The target is a carrier domain-containing protein from Frankiaceae.

Target sequence: MGFRDVYEEAVIDAFVRSLADSGAVVTPASDFFLLGGTSVLGAQLVASLRQALPVKVTIRDLFRARSAGALADVLRARAVQP

Starting binder sequence: MIEKAVEFLVRIGIKLKNGEELTEEEEEFVKNFDPEELLFIAIGAYKETENPKYKEKLAEFIIMLLRKIRAQQ

All structures and effects described here are computed predictions, not measurements, and real binding may differ.

The first mutant combines E37Q and E48S in the binder's third helix. In the starting design, our initial template, Glu37 forms a salt bridge with target Arg50, while Glu48 rests against target Thr38 and Ser39 and hydrogen bonds to the side chain and backbone of Ser39. After these substitutions, the binder is predicted to hold the target far more loosely than the template does. No reliable pose emerges. Removing both carboxylates probably costs polar anchors, though their separate roles cannot be read from this pair.

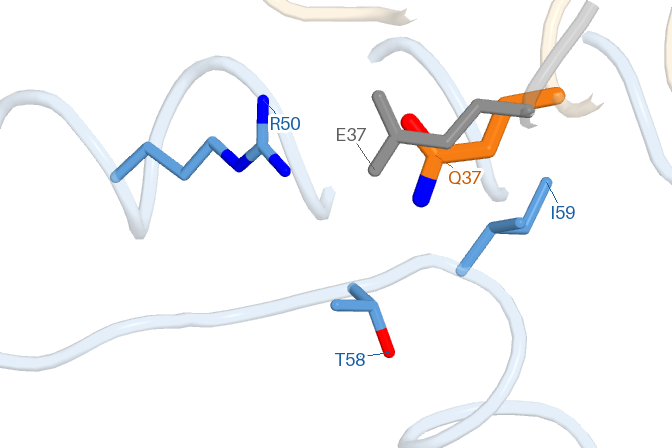
E37Q near target Arg50, Thr58 and Ile59, with the old side chain in gray, the new one in orange and target residues in blue. Each close-up shows one of several predicted models, with close polar atoms joined by dashes; a bond that most other predictions lack is treated as absent in the text.

The next mutant pairs L9V with E37D. Binder Leu9, in the first helix, lies against target Val40, and Glu37 pairs with target Arg50. Think of this combination as a large downgrade to predicted binding. The binder cannot be placed with confidence. Both substitutions preserve chemistry but shorten the side chain, suggesting that reach matters at one or both positions.

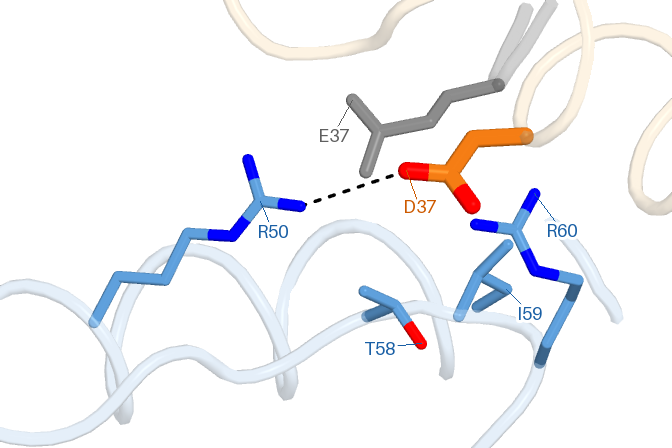
E37D with target Arg50, Thr58, Ile59 and Arg60.

A45T and E48P both alter the third helix, where Ala45 grazes target Ser39 and Glu48 hydrogen bonds to it. Should both be made, recognition of the target is expected to deteriorate. Thr45 brushes target Ser39 and Val40, while Pro48 makes no lasting contact. Binder Gly44 gains a backbone hydrogen bond to Ser39, apparently too little to replace those of the glutamate. Proline may also distort the helix.

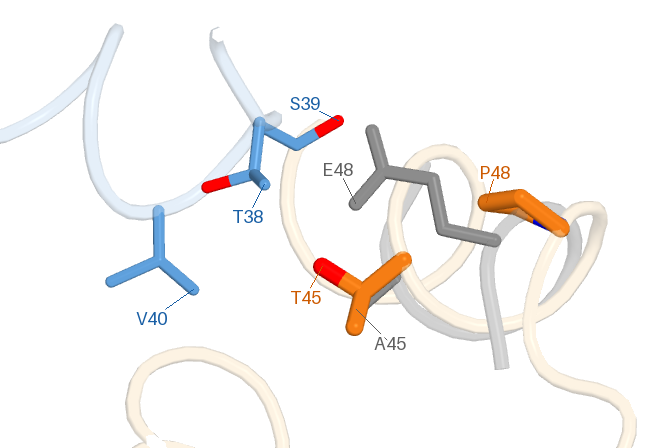
E48P and A45T beside target Thr38, Ser39 and Val40.

F29Q replaces a ring in the binder's second helix that lies across target Val40, Ala43 and Gln44. By prediction, it is likely a major setback. The mutant has no dependable pose. Glutamine is polar and flexible, and presumably cannot cover this stretch of target helix as a broad, nonpolar ring does.

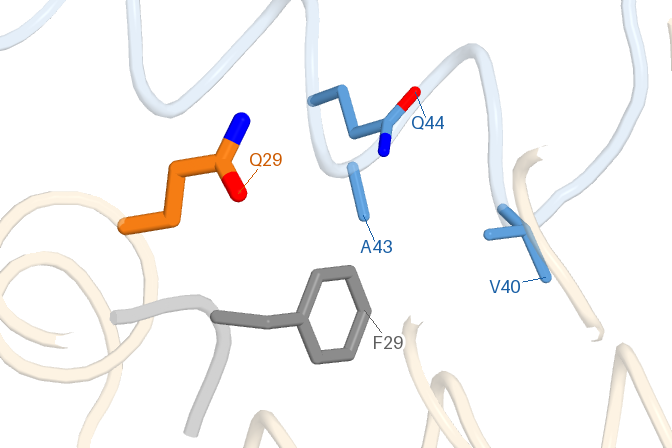
F29Q with target Val40, Ala43 and Gln44.

A45S adds a hydroxyl to binder Ala45, which only just reaches target Ser39. The substitution improves predicted binding. Ser45 lightly touches target Ser39 and Val40, and binder Ala5 now settles against target Thr38. A small polar group may suit this partly polar edge and let the binder sit a little differently, although no new hydrogen bond appears. A45S is carried forward in the template.

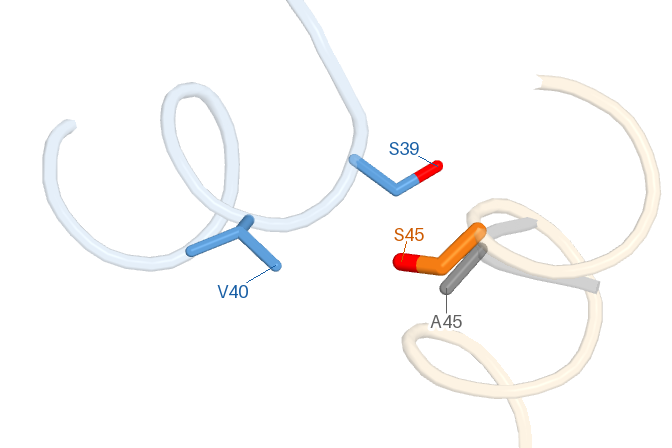
A45S beside target Ser39 and Val40.

E48Y puts an aromatic ring in place of the binder glutamate that contacts target Thr38 and hydrogen bonds to Ser39. The computed assessment places this mutant far below the template. Its position on the target is uncertain. Tyrosine can form hydrogen bonds, but a single hydroxyl on a bulky ring probably cannot reproduce the way a carboxylate meets both the side chain and backbone of Ser39.

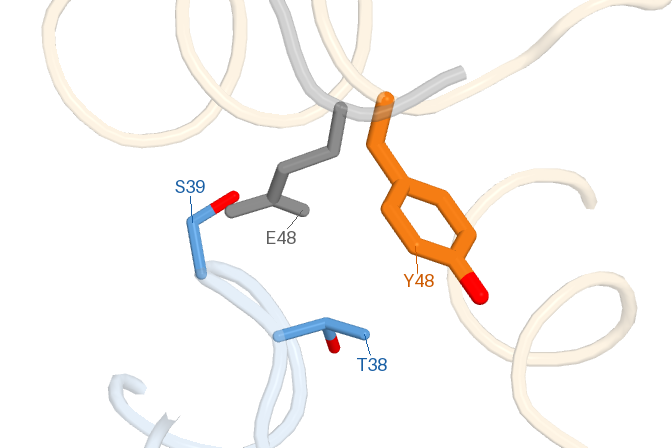
E48Y with target Thr38 and Ser39.

I41V and E60D come together. Binder Ile41, in the third helix, sits among target Ser39, Val40, Ala43 and Ile59, whereas Glu60, in the fourth, has no regular partner on the target. With both substitutions, the binder is predicted to grip about as tightly as the template. Val41 keeps Ser39 and Val40 but loses the other contacts, and Asp60 stays out of the interface. A smaller branched hydrophobic residue seems adequate at position 41. Neither substitution is kept.

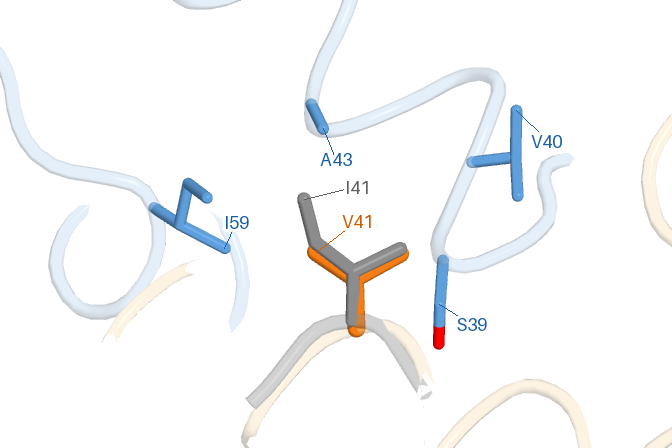
I41V among target Ser39, Val40, Ala43 and Ile59.

F40W enlarges the ring on the binder's third helix that nestles against target Ile59, Arg60 and Phe63. Regard it as a downgrade to modelled binding. Trp40 merely skims Phe63, and binder Ala5 loses its contact with target Thr38. The larger indole probably fits this patch poorly, so extra hydrophobic surface ends up providing less packing.

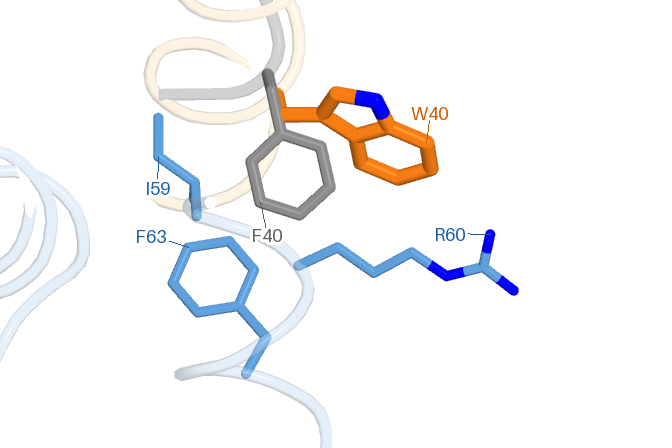
F40W with target Ile59, Arg60 and Phe63.

E48T exchanges binder Glu48, the partner of target Thr38 and Ser39, for a short, branched residue. If it is made, recognition is expected to deteriorate sharply. No trustworthy pose is found. Threonine offers a hydroxyl, but it is uncharged and likely too short to make the glutamate's hydrogen bonds.

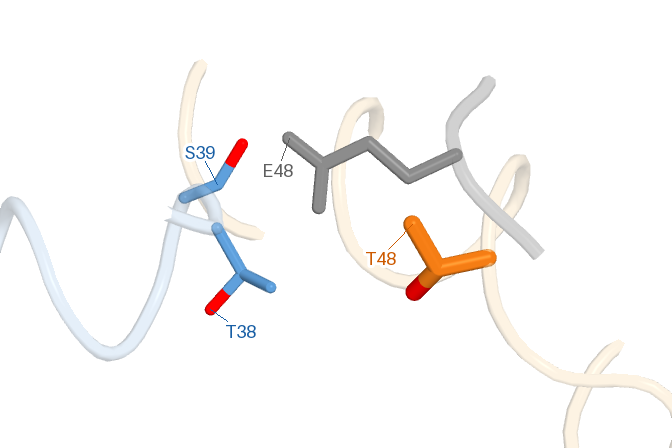
E48T beside target Thr38 and Ser39.

E37D now appears alone. In the current template, Glu37 forms its salt bridge with target Arg50 and also leans on target Ile59. The prediction marks this substitution as a likely severe setback. Asp37 nevertheless keeps both interactions, while binder Ala5 parts from target Thr38. These contacts do not readily explain so large a drop. One possibility is that maintaining the bridge with a shorter side chain pulls the binder out of its preferred position.

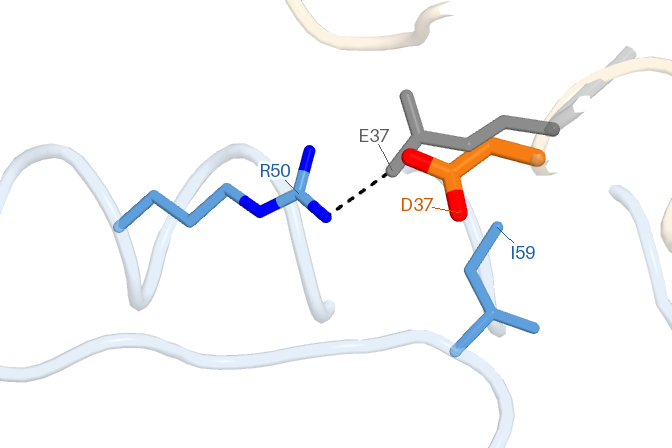
E37D with target Arg50 and Ile59.

F33M changes a binder loop residue, between the second and third helices, that presses against target Ala43 and Ile59. It greatly weakens predicted binding. Met33 makes only glancing contact with target Ala43 and Arg50, and binder Ala5 again loses target Thr38. Since methionine is also hydrophobic, the size and rigid shape of the ring seem to be what count.

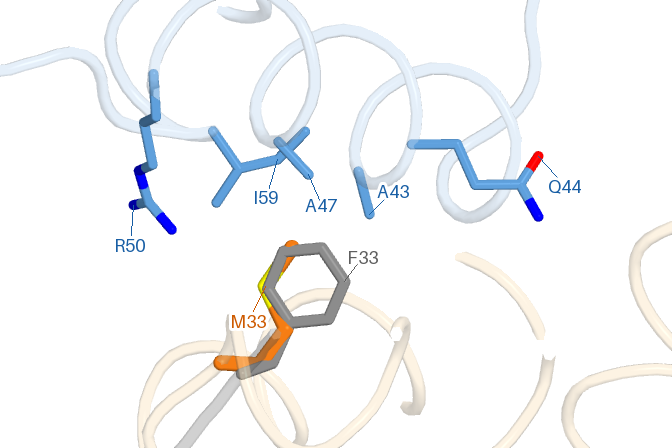
F33M with target Ala43, Gln44, Ala47, Arg50 and Ile59.

I41Q introduces an amide where binder Ile41 meets target Ser39, Val40, Ala43 and Ile59. Computation ranks the mutant well below the template. It adopts no convincing pose. Valine was tolerated here, so the likely difficulty is burying a polar group against a largely nonpolar surface, where it would give up water without finding good hydrogen bond partners.

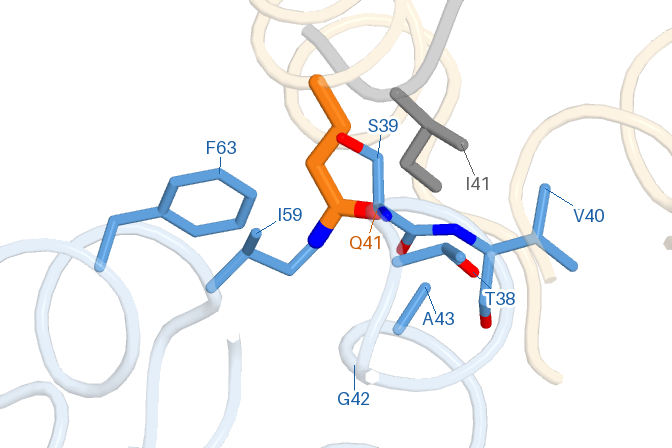
I41Q laid onto the template's pose, with target Thr38, Ser39, Val40, Gly42, Ala43, Ile59 and Phe63.

L9E and E48N alter the binder leucine that touches target Val40 and the glutamate that hydrogen bonds to target Ser39. After both changes, the binder's predicted hold is much looser than the template's. The arrangement of the complex is unresolved. A charge beside Val40 could be costly, as could a shorter, neutral side chain facing Ser39, but neither substitution is tested alone.

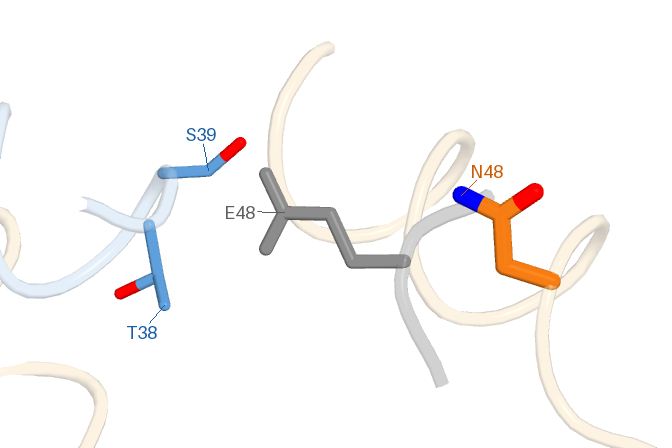
E48N laid onto the template's pose, with target Thr38 and Ser39.

A5D places a carboxylate in the binder's first helix, where Ala5 contacts target Thr38 and Val40. Think of it as an upgrade to predicted binding. Asp5 retains both contacts and adds a hydrogen bond to Thr38. The gain plausibly comes from giving this target loop residue a polar partner, which a methyl group cannot be, while preserving the packing. A5D joins A45S in the template.

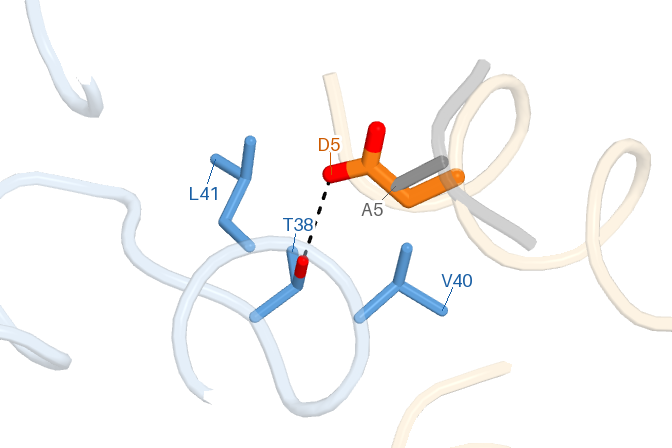
A5D with target Thr38, Val40 and Leu41.

I2V trims binder Ile2, which sits at the start of the first helix in faint contact with target Thr38. Should it be made, recognition is expected to continue essentially unaltered. Val2 rests more fully against Thr38, but this peripheral contact seems to contribute little. The template keeps Ile2.

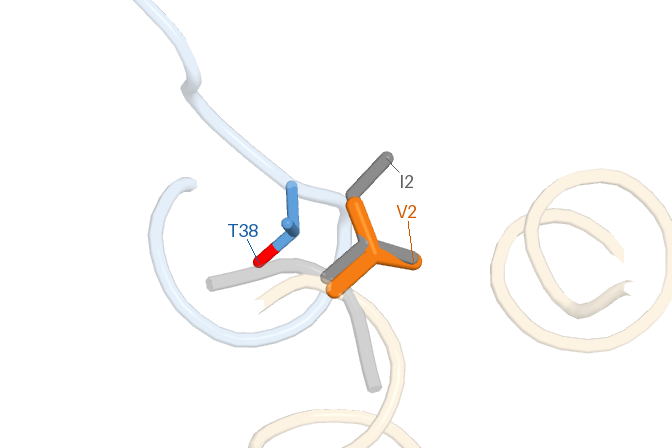
I2V beside target Thr38.

I14V shortens binder Ile14, a residue farther along the first helix with no consistent target contact. For predicted binding, it is likely a wash. Val14 also stays clear of the target, and the binder's fold presumably tolerates the loss of one carbon. The template is unchanged.

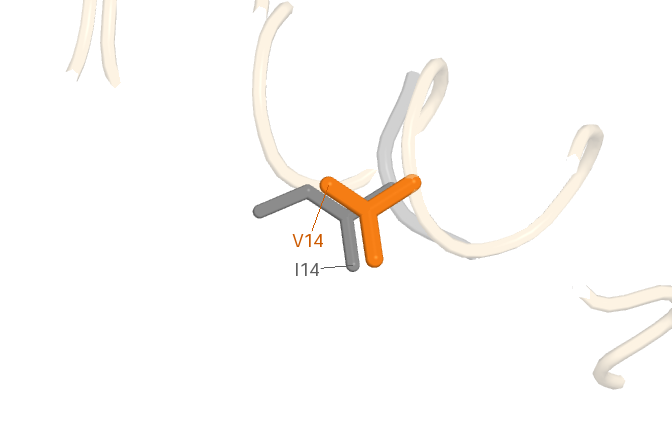
I14V, with no target residue close enough to be drawn.

D5E lengthens binder Asp5, which hydrogen bonds to target Thr38 and lies against both Thr38 and Val40. The substitution is predicted to weaken binding greatly. Glu5 loses those contacts and only brushes target Arg50, on another part of the site, which suggests that the binder has shifted. Charge alone is evidently insufficient: alanine and aspartate both fit here, so the position probably needs a short side chain.

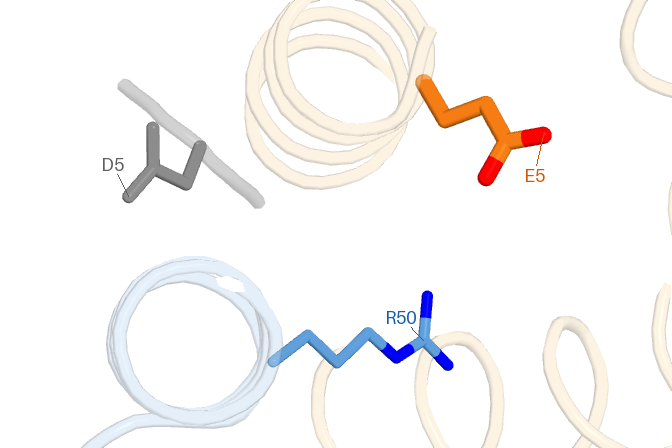
D5E with the old binder laid onto the new pose and target Arg50 drawn.

M1S is combined with G44H. Binder Met1 has no stable contact with the target, and Gly44, in the third helix, barely reaches target Ser39. The computed comparison puts this mutant above the template. Ser1 remains unengaged, while His44 packs against target Phe63. Meanwhile, binder Phe33 and Glu37 lose contact with target Ile59, and binder Ile41 with target Val40. The new contact between rings may outweigh these losses, although the effect of G44H is not separated from that of M1S. Both substitutions are kept.

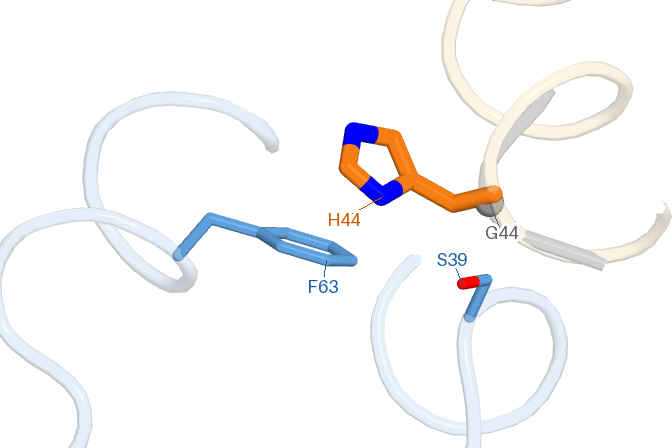
G44H with target Ser39 and Phe63.

The best design overall carries M1S, A5D, G44H and A45S. It is predicted to bind far better than the starting design, and its interface is modelled with confidence.

Final binder sequence: SIEKDVEFLVRIGIKLKNGEELTEEEEEFVKNFDPEELLFIAIHSYKETENPKYKEKLAEFIIMLLRKIRAQQ

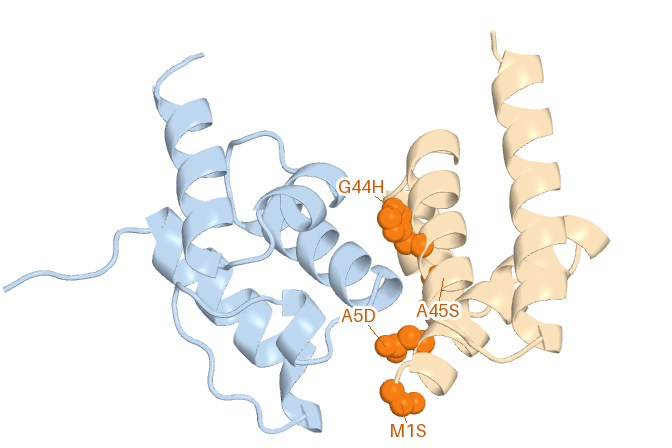
The whole final complex, with the target in pale blue, the binder in pale orange and side chains that differ from the start as orange spheres.

Against this target, the predictions favor a hydrophobic center flanked by precisely placed acidic side chains. In the center, binder Phe29 covers target Ala43 and Gln44, Phe33 meets target Ala43, and Phe40 lies against target Ile59, Arg60 and Phe63. Phenylalanine is preferred to glutamine at 29, methionine at 33 and tryptophan at 40. Binder position 41 suits a branched nonpolar residue, either isoleucine or valine, and disfavors glutamine. Binder Leu9, against target Val40, is prudent to retain, though it is only ever changed alongside another residue. Binder Asn32, which touches target Ala47 and makes a backbone hydrogen bond to target Arg50, remains untested.

Around that center, length matters as well as charge. The predictions favor glutamate at binder position 37 for target Arg50, glutamate at 48 for target Ser39, and aspartate at 5 for target Thr38. They also favor a small serine at binder position 45 and, with less certainty about its individual role, histidine at 44 facing target Phe63. They argue against replacing binder Glu48 with a neutral residue, putting polar amides at the central positions 29 and 41, or treating aspartate and glutamate as interchangeable at the interface.